Client: The target is a DUF1707 domain-containing protein from Actinopolymorpha rutila: MTEAMTGAEMFLVRIGDAERGTCLDALTEHHRYGRLSAEECDRRQQAALEALTAADLGRLVADLPSLPTGVDRRVRRLAAR

The starting antibody Fv, numbered sequentially along each chain, is: VH: DVQLQESGPGLVKPSQSLSLTCSVTGYSITSVDEWNWIRQFPGNKLEWMGYIDDDGDTNYNPSLKNRVSITRDTSKNQFFLKLNSVTAEDTARYYCTREDMPIQYWGQGTLVTVSA VL: DIVMTQSQKFMSTSVGDRVSITCKASQNVLSQLAWYQQKPGQSPKLLIYSTSSRHTGVPDRFTGSGSGTDFTLTINNMKSEDLADYFCQQIHSDPYTFGAGTKLELK

Computed backbone of the complex, before any changes:
């Protein structure tokens, strides 16, 4: 387990359809708040569907200001793990 | 094996404050999670009251009109509920919970009756 | 506040039945919907999160479906141990809110 466990847990931190769906929801909210055009939202949502790790999802909102919504908090907390 | 246990007085007089403790074992309250208080009224209605998170920041249900405060003592791995100016409408079973996307861990709940 | 409506307070059912419990949100909650089971004298237990994802250890006879404002919990092959109260909860927007619950009863 060990340091390799920490690194392996980062690489082995698996996400499923629920986590990807939460990120899709967060991106929808960022679009609703005017932070993303419809086109950019679609592109980021496609990237969320292809995501393999929590870090992949976190990068999709990392350049955006936080929102006062549960979905945004959950994506950022997932990525922080 | 995460466990949460509520404790505190079961009877509170109107206009006084309700104070409860949640004792957490098997997991640190400073981990990346939300630590909630949720109450269940007679008739089974559930109400989210608020949380304290791993950084110590709080978020409260506005319906409680600033009567609520949630605090913690990380050295004892406990967090606390205080509800001021209680009335009979605050009679409920009070649960402490850990939200690990979503709420997966509930205490047993403690009944608090507000009666003269 | 987002109001979560479970239109049936009680549902009569029999062992072996397929049971569907509905939940309607007053506003779009996207996929941020959870279902809880509560038996008498117990705390609620998570069944389904993110509309359709089963929590660890939940039998596959429990399925969740829906999106946006209309959500359904379905129990296939209902068992006597499934007699309980069922609550939906939205976690899209503060304050997080619950439905009033649906109690499953034997016919």
């Amino acid at each position: 387990m060990t340091e390799a466990m920490t690194g392996a847990e980062m690489f082995l931190v698996r996400i499923g359809d629920a986590e990807r769906g939460t990120c899709l929801d967060a991106l929808t909210e960022h679009h609703r708040y005017g932070r993303l055009s419809a086109e950019e939202c679609d592109r980021r949502q496609q990237a969320a569907l292809e995501a393999l790790t929590a870090a992949d999802l976190g990068r999709l909102v990392a350049d955006l200001p936080s929102l006062p919504t549960g979905v945004d908090r959950r994506v950022r907390r997932l990525a922080a793990r | 094996d995460v466990q949460l246990q509520e404790s505190g007085p079961g009877l509170v007089k109107p206009s006084q404050s309700l104070s409860l403790t949640c004792s957490v074992t098997g997991y640190s309250i400073t981990s990346v999670d939300e630590w909630n208080w949720i109450r269940q009224f007679p008739g089974n209605k559930l109400e989210w009251m608020g949380y304290i998170d791993d950084d110590g920041d709080t978020n409260y249900n506005p319906s409680l009109k600033n009567r609520v405060s949630i605090t913690r003592d990380t050295s004892k791995n406990q967090f606390f509920l205080k509800l001021n100016s209680v009335t009979a409408e605050d009679t409920a079973r009070y649960y402490c919970t850990r939200e690990d996307m979503p709420i997966q861990y509930w205490g047993q709940g403690t009944l608090v009756t507000v009666s003269a | 506040d987002i109001v979560m409506t479970q239109s049936q307070k009680f549902m009569s059912t029999s062992v072996g039945d397929r049971v569907s419990i509905t939940c309607k949100a007053s506003q779009n909650v996207l996929s941020q919907l959870a279902w809880y089971q509560q038996k008498p004298g117990q705390s609620p237990k998570l069944l389904i999160y993110s509309t359709s994802s089963r929590h660890t250890g939940v039998p596959d006879r429990f399925t969740g479906s829906g999106s946006g404002t209309d959500f359904t919990l379905t129990i296939n092959n209902m068992k006597s141990e499934d007699l309980a109260d069922y609550f939906c909860q939205q976690i899209h927007s503060d304050p997080y809110t619950f439905g009033a619950g649906t109690k499953l009863e034997l016919k």

Consultant: All structures and outcomes here are computed predictions, not laboratory measurements.

Client: What does H:E34Q + H:Y51D do?

Consultant: It underperforms the starting design in silico. Heavy-chain H:Glu34 forms salt bridges with the target's Arg73 and Arg77 (target residues take no prefix), while H:Tyr51 grazes both. The variant cannot be placed reliably. Neutralizing the glutamate is a plausible cause, but the two swaps are not separated.

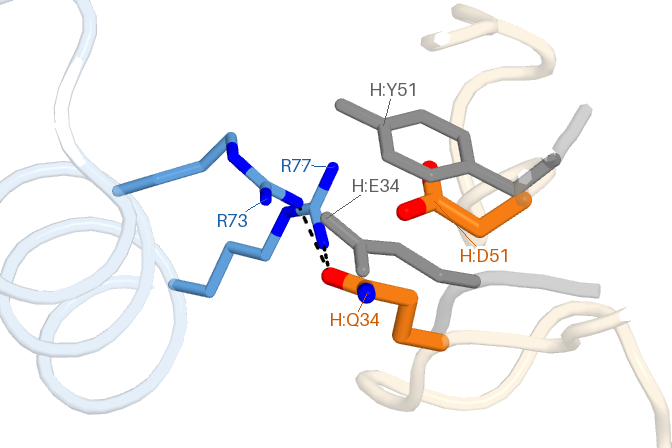
H:E34Q + H:Y51D near Arg73 and Arg77, with old side chains gray, new ones orange and target residues blue. These views use one predicted model apiece and draw its polar contacts as dashes; some don't hold up in repeat predictions, and the text doesn't count them.

Client: What about L:H92L, in the light chain's CDR-L3?

Consultant: That is a large predicted gain, and it becomes the current lead. Histidine offers a backbone hydrogen bond to Gly70. Leucine keeps it, adds one to Val71 and rests against Glu29 and Val71. A nonpolar side chain probably fits better beside that valine.

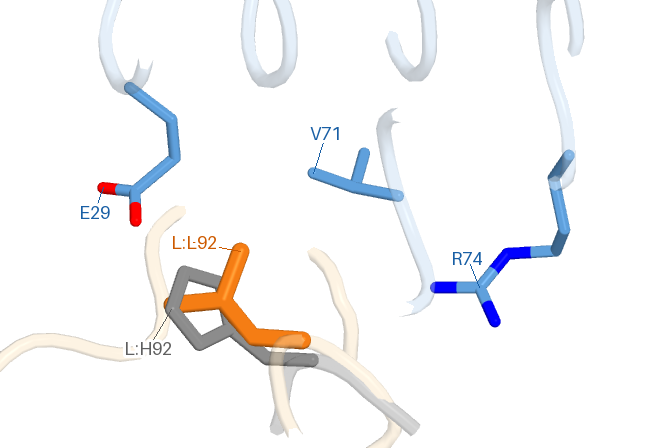
L:H92L with Glu29, Val71 and Arg74.

Client: And L:V29I + L:S31Q?

Consultant: The pair underperforms the current lead in silico. Neither residue at L:29 has a lasting target contact. L:Ser31 hydrogen-bonds to Asp25 through both backbone and side chain, whereas glutamine keeps only the backbone bond. The backbone bonds from H:Val32 to Arg81 and from L:Leu92 to Val71 also disappear. Either swap could be responsible.

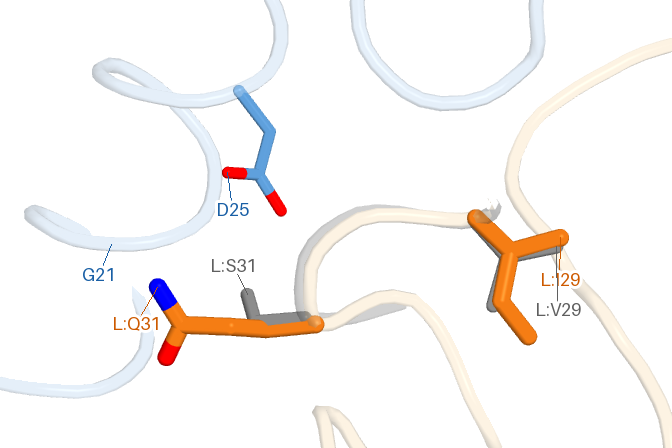
L:V29I + L:S31Q with Gly21 and Asp25.

Client: How does H:N59L + H:D100E fare?

Consultant: It gives a predicted loss, which the contacts do not explain. H:59 only brushes Arg73 with either side chain, and H:Glu100 keeps the aspartate's salt bridge to Arg81.

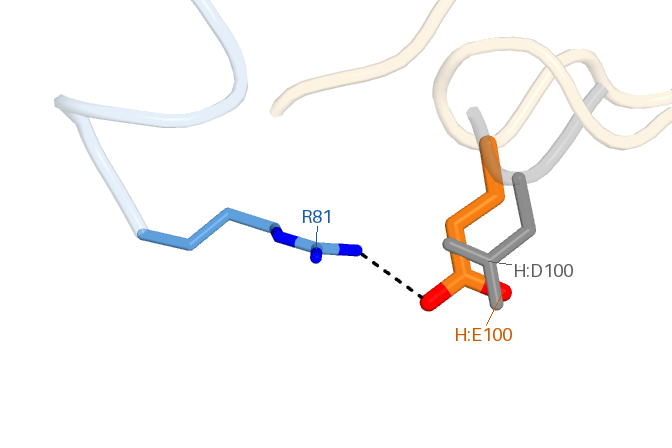
H:D100E with Arg81.

Client: What happens with H:M101F + H:P102S, in CDR-H3?

Consultant: This design outperforms the current lead in silico and replaces it. H:Met101 lies against Arg74 and Leu78. Phenylalanine covers Ala18, Glu19, Thr22 and Arg74, and its backbone hydrogen-bonds to Arg74. H:Ser102 just reaches Arg74, where proline has no stable contact. The broad ring may bridge the target's helices better, though removing proline could also help the loop settle.

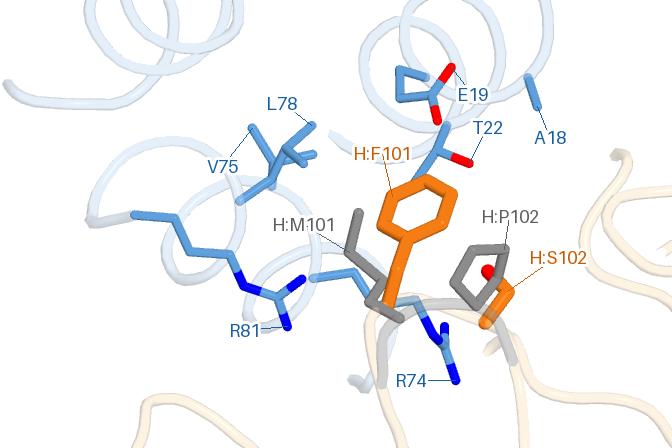
H:M101F + H:P102S with Ala18, Glu19, Thr22, Arg74 and Leu78.

Client: And H:N59G + L:S31Q?

Consultant: The prediction is essentially unchanged, so the current lead stays. H:59 makes no regular contact either way, and L:Gln31 again keeps only the backbone bond to Asp25. H:Tyr51 and L:Tyr96 lose hydrogen bonds to Arg73, while H:Val32 gains packing against Arg81 and H:Phe101 against Leu78. The side-chain bond from L:Ser31 thus seems dispensable, at least in this combination.

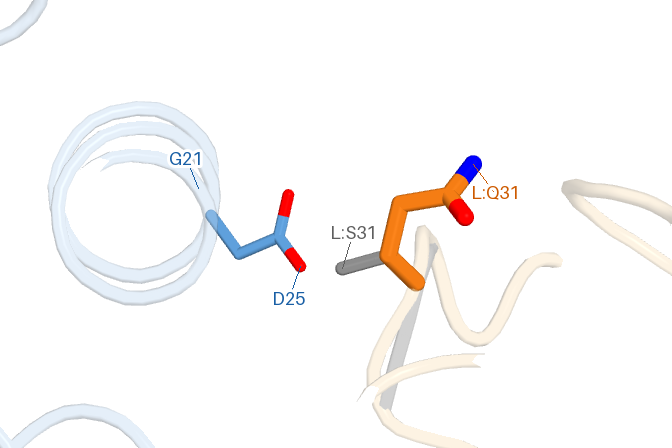
L:S31Q with Gly21 and Asp25.

Client: What comes of H:S102D + L:Q32G?

Consultant: A large predicted loss. L:Gln32, in CDR-L1, hydrogen-bonds to Thr22, Asp25 and Arg74 and touches Val71. The variant docks differently: H:Asp102 forms a salt bridge with the target's Arg32, and L:Gly32 makes a backbone bond with the target's Gly34. Removing the glutamine's anchor may explain the shift, although the added charge could contribute.

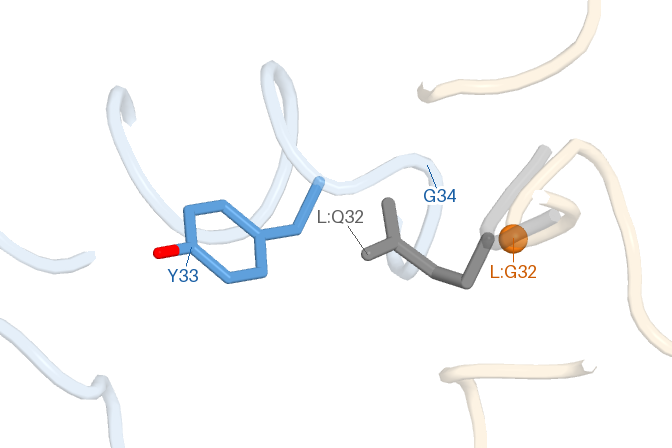
L:Q32G with the target's Tyr33 and Gly34, the earlier binder superposed on the variant's pose.

Client: How about L:L30S + L:Q32R?

Consultant: It underperforms by a wide margin in silico, and no dependable pose emerges. L:Leu30 normally leans on Asp25, Thr28 and Glu29, a surface serine is probably too small to cover. Arginine at L:32 would also bring positive charge close to Arg74.

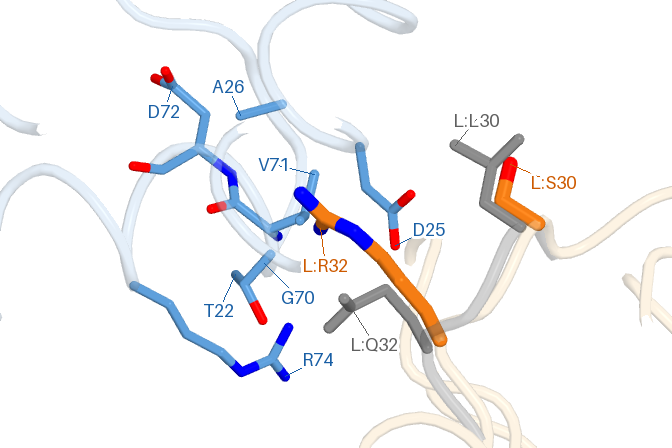
L:L30S + L:Q32R overlaid on the lead's pose, with Thr22, Asp25, Val71 and Arg74.

Client: What does H:D55N + H:N59G + L:S50V give?

Consultant: A predicted gain, making this the current lead. The CDR-H2 positions have no persistent target contact before or after. L:Val50 meets Ala18 as serine does, and may suit its methyl group better. Elsewhere, H:Phe101 reaches Leu78, L:Gln32 settles against Thr22 and L:Asp94 bonds to the Gly70 backbone. Meanwhile, hydrogen bonds from H:Tyr51 to Arg73 and H:Phe101 to Arg74 vanish, as does the contact of L:Leu30 with Glu29. No single swap can take the credit.

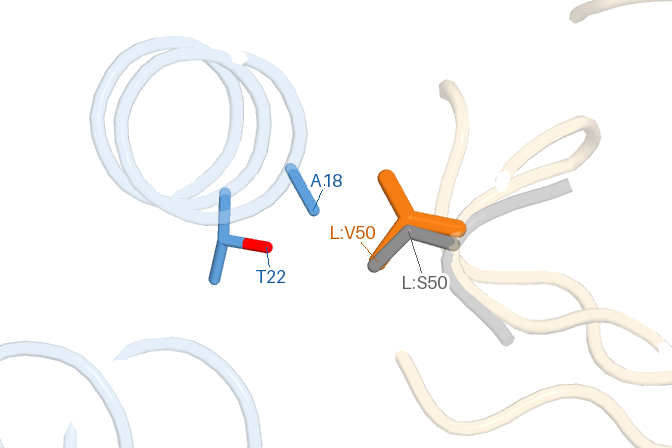
L:S50V with Ala18 and Thr22.

Client: And L:Q32I alone?

Consultant: The predicted loss is large. Isoleucine still touches Asp25 and Val71 but cannot make the glutamine's hydrogen bonds to Thr22, Asp25 and Arg74. L:Asp94 also loses its bond to Gly70, though L:Tyr96 gains one to Arg73. This isolated swap suggests that packing cannot substitute for the amide's polar network.

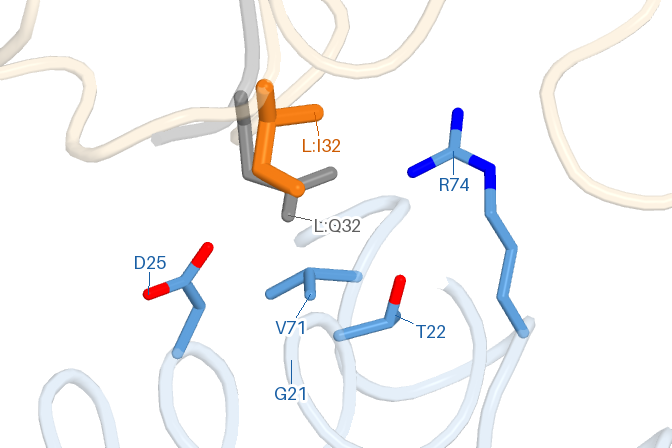
L:Q32I with Thr22, Asp25, Val71 and Arg74.

Client: What about H:F101Y + L:L92F + L:Y96F?

Consultant: Together they heavily underperform the current lead in silico. H:Tyr101 keeps most of the ring's contacts but loses Ala18. L:Phe92 retains Glu29 and Val71 and restores the backbone bond to Gly70. L:Phe96 stays against Gly70 but lacks the hydroxyl that bonds to Arg74. H:Glu34 also loses packing against Arg73, and L:Asp94 its bond to Gly70. The missing hydroxyl is one suspect, but the effects are entangled.

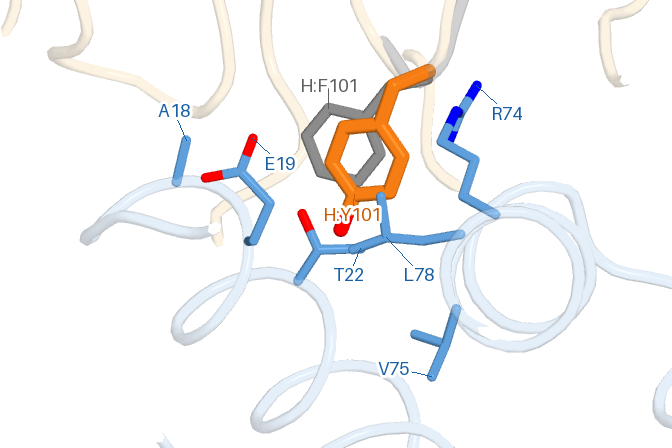
H:F101Y with Ala18, Glu19, Thr22, Arg74 and Leu78.

Client: How does L:L30N + L:S31G + L:L92I do?

Consultant: It brings a large predicted loss, with no trustworthy placement on the target. The swaps alter L:Leu30 against Asp25 and Thr28, L:Ser31 bonded to Asp25, and L:Leu92 against Glu29 and Val71. Disturbing these neighboring supports together may be more than the interface tolerates.

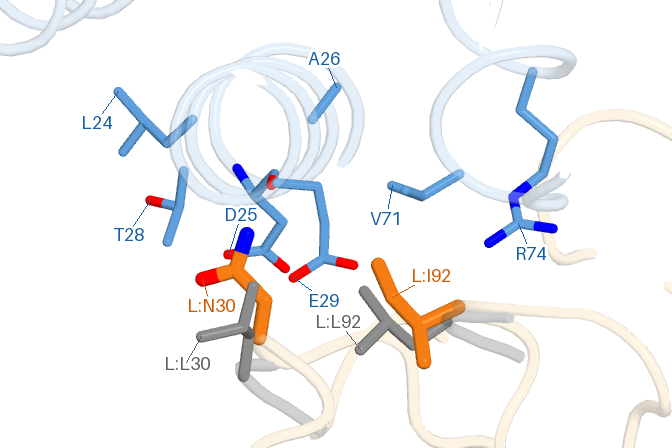
L:L30N + L:L92I overlaid on the lead's pose, with Asp25, Thr28, Glu29 and Val71.

Client: And L:S31N + L:I91V?

Consultant: It ties with the current lead in silico and is not carried forward. Asparagine reproduces serine's bonds to Asp25. Valine, like isoleucine, lies against Arg74 and hydrogen-bonds to it through the backbone.

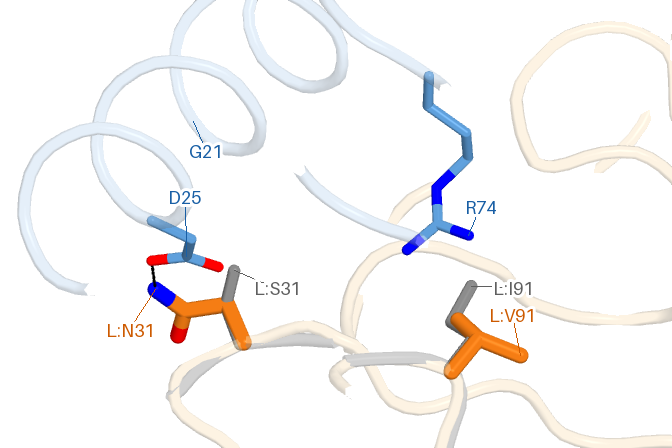
L:S31N + L:I91V with Gly21, Asp25 and Arg74.

Client: What does L:I91T change?

Consultant: The predicted result is about level, so isoleucine stays. Threonine keeps the backbone bond to Arg74 and trades packing for a side-chain hydrogen bond. The backbone bond, shared by isoleucine, valine and threonine, may be what matters most here.

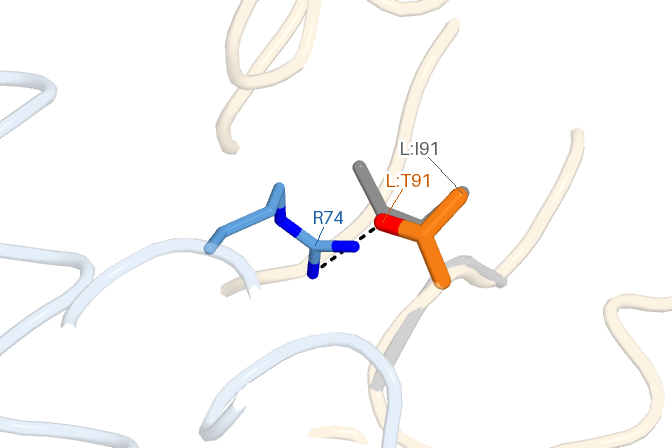
L:I91T with Arg74.

Client: And L:Q32R by itself?

Consultant: It falls far behind in silico and yields no reliable pose, so this swap is damaging even with L:Leu30 intact. Glutamine can both donate and accept hydrogen bonds, which suits a spot between Asp25 and Arg74. Arginine is longer, only donates and probably repels Arg74.

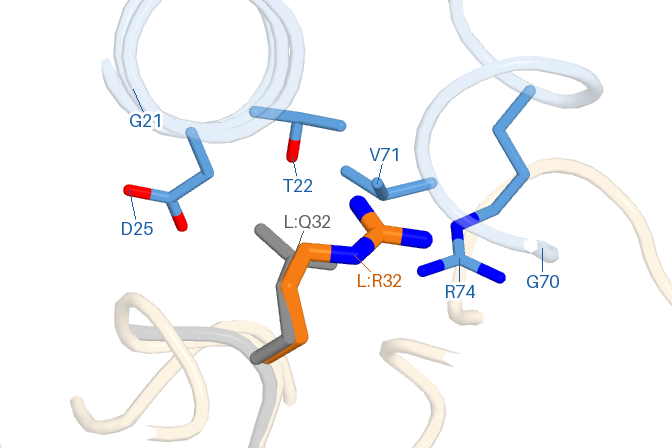
L:Q32R overlaid on the lead's pose, with Thr22, Asp25, Val71 and Arg74.

Client: What about H:V32I, in CDR-H1?

Consultant: There is no real predicted change, and valine stays. Both side chains rest against Arg77, Ala80 and Arg81, with a backbone bond to Arg81. The extra carbon apparently adds nothing useful.

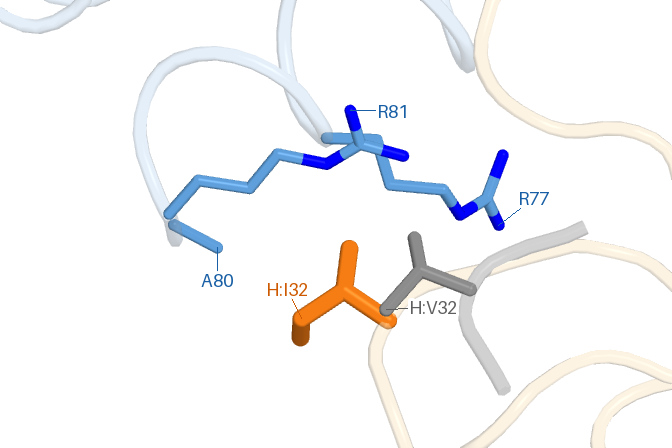
H:V32I with Arg77, Ala80 and Arg81.

Client: Which design is best overall?

Consultant: The one carrying L:H92L + H:M101F + H:P102S + H:D55N + H:N59G + L:S50V. It far outperforms the start in silico, with a confidently modelled interface. Its sequence is: VH: DVQLQESGPGLVKPSQSLSLTCSVTGYSITSVDEWNWIRQFPGNKLEWMGYIDDNGDTGYNPSLKNRVSITRDTSKNQFFLKLNSVTAEDTARYYCTREDFSIQYWGQGTLVTVSA VL: DIVMTQSQKFMSTSVGDRVSITCKASQNVLSQLAWYQQKPGQSPKLLIYVTSSRHTGVPDRFTGSGSGTDFTLTINNMKSEDLADYFCQQILSDPYTFGAGTKLELK

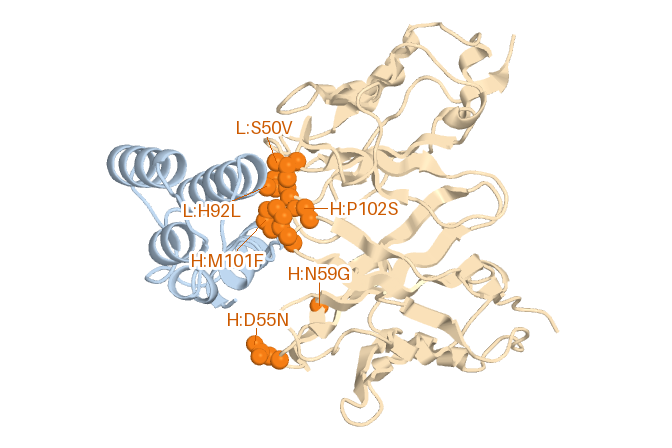
The whole final complex, with the target pale blue, the binder pale orange and side chains that differ from the start as orange spheres.

Client: So what does this target want from a binder?

Consultant: The predictions favor acidic side chains facing its arginine-rich helix: H:Glu34 and L:Asp94 at Arg73, H:Glu99 at Arg74, H:Glu34, H:Asp53 and H:Asp54 at Arg77, and H:Asp33 and H:Asp100 at Arg81. That rests mainly on the modelled contacts, since few of these positions are varied.

The clearest preferences are glutamine at L:32, linking Thr22, Asp25 and Arg74, and leucine at L:92, against Glu29 and Val71. Evidence from combined swaps also favors phenylalanine at H:101 with serine beside it, leucine at L:30, valine at L:50 and tyrosine at L:96, whose hydroxyl reaches Arg74. There is latitude for small polar residues at L:31, and for similar branched side chains at L:91 and H:32.

The predictions argue against replacing L:Gln32 with a nonpolar or positive residue. More tentatively, they discourage neutralizing H:Glu34, making L:30 polar or stripping the hydroxyl from L:Tyr96.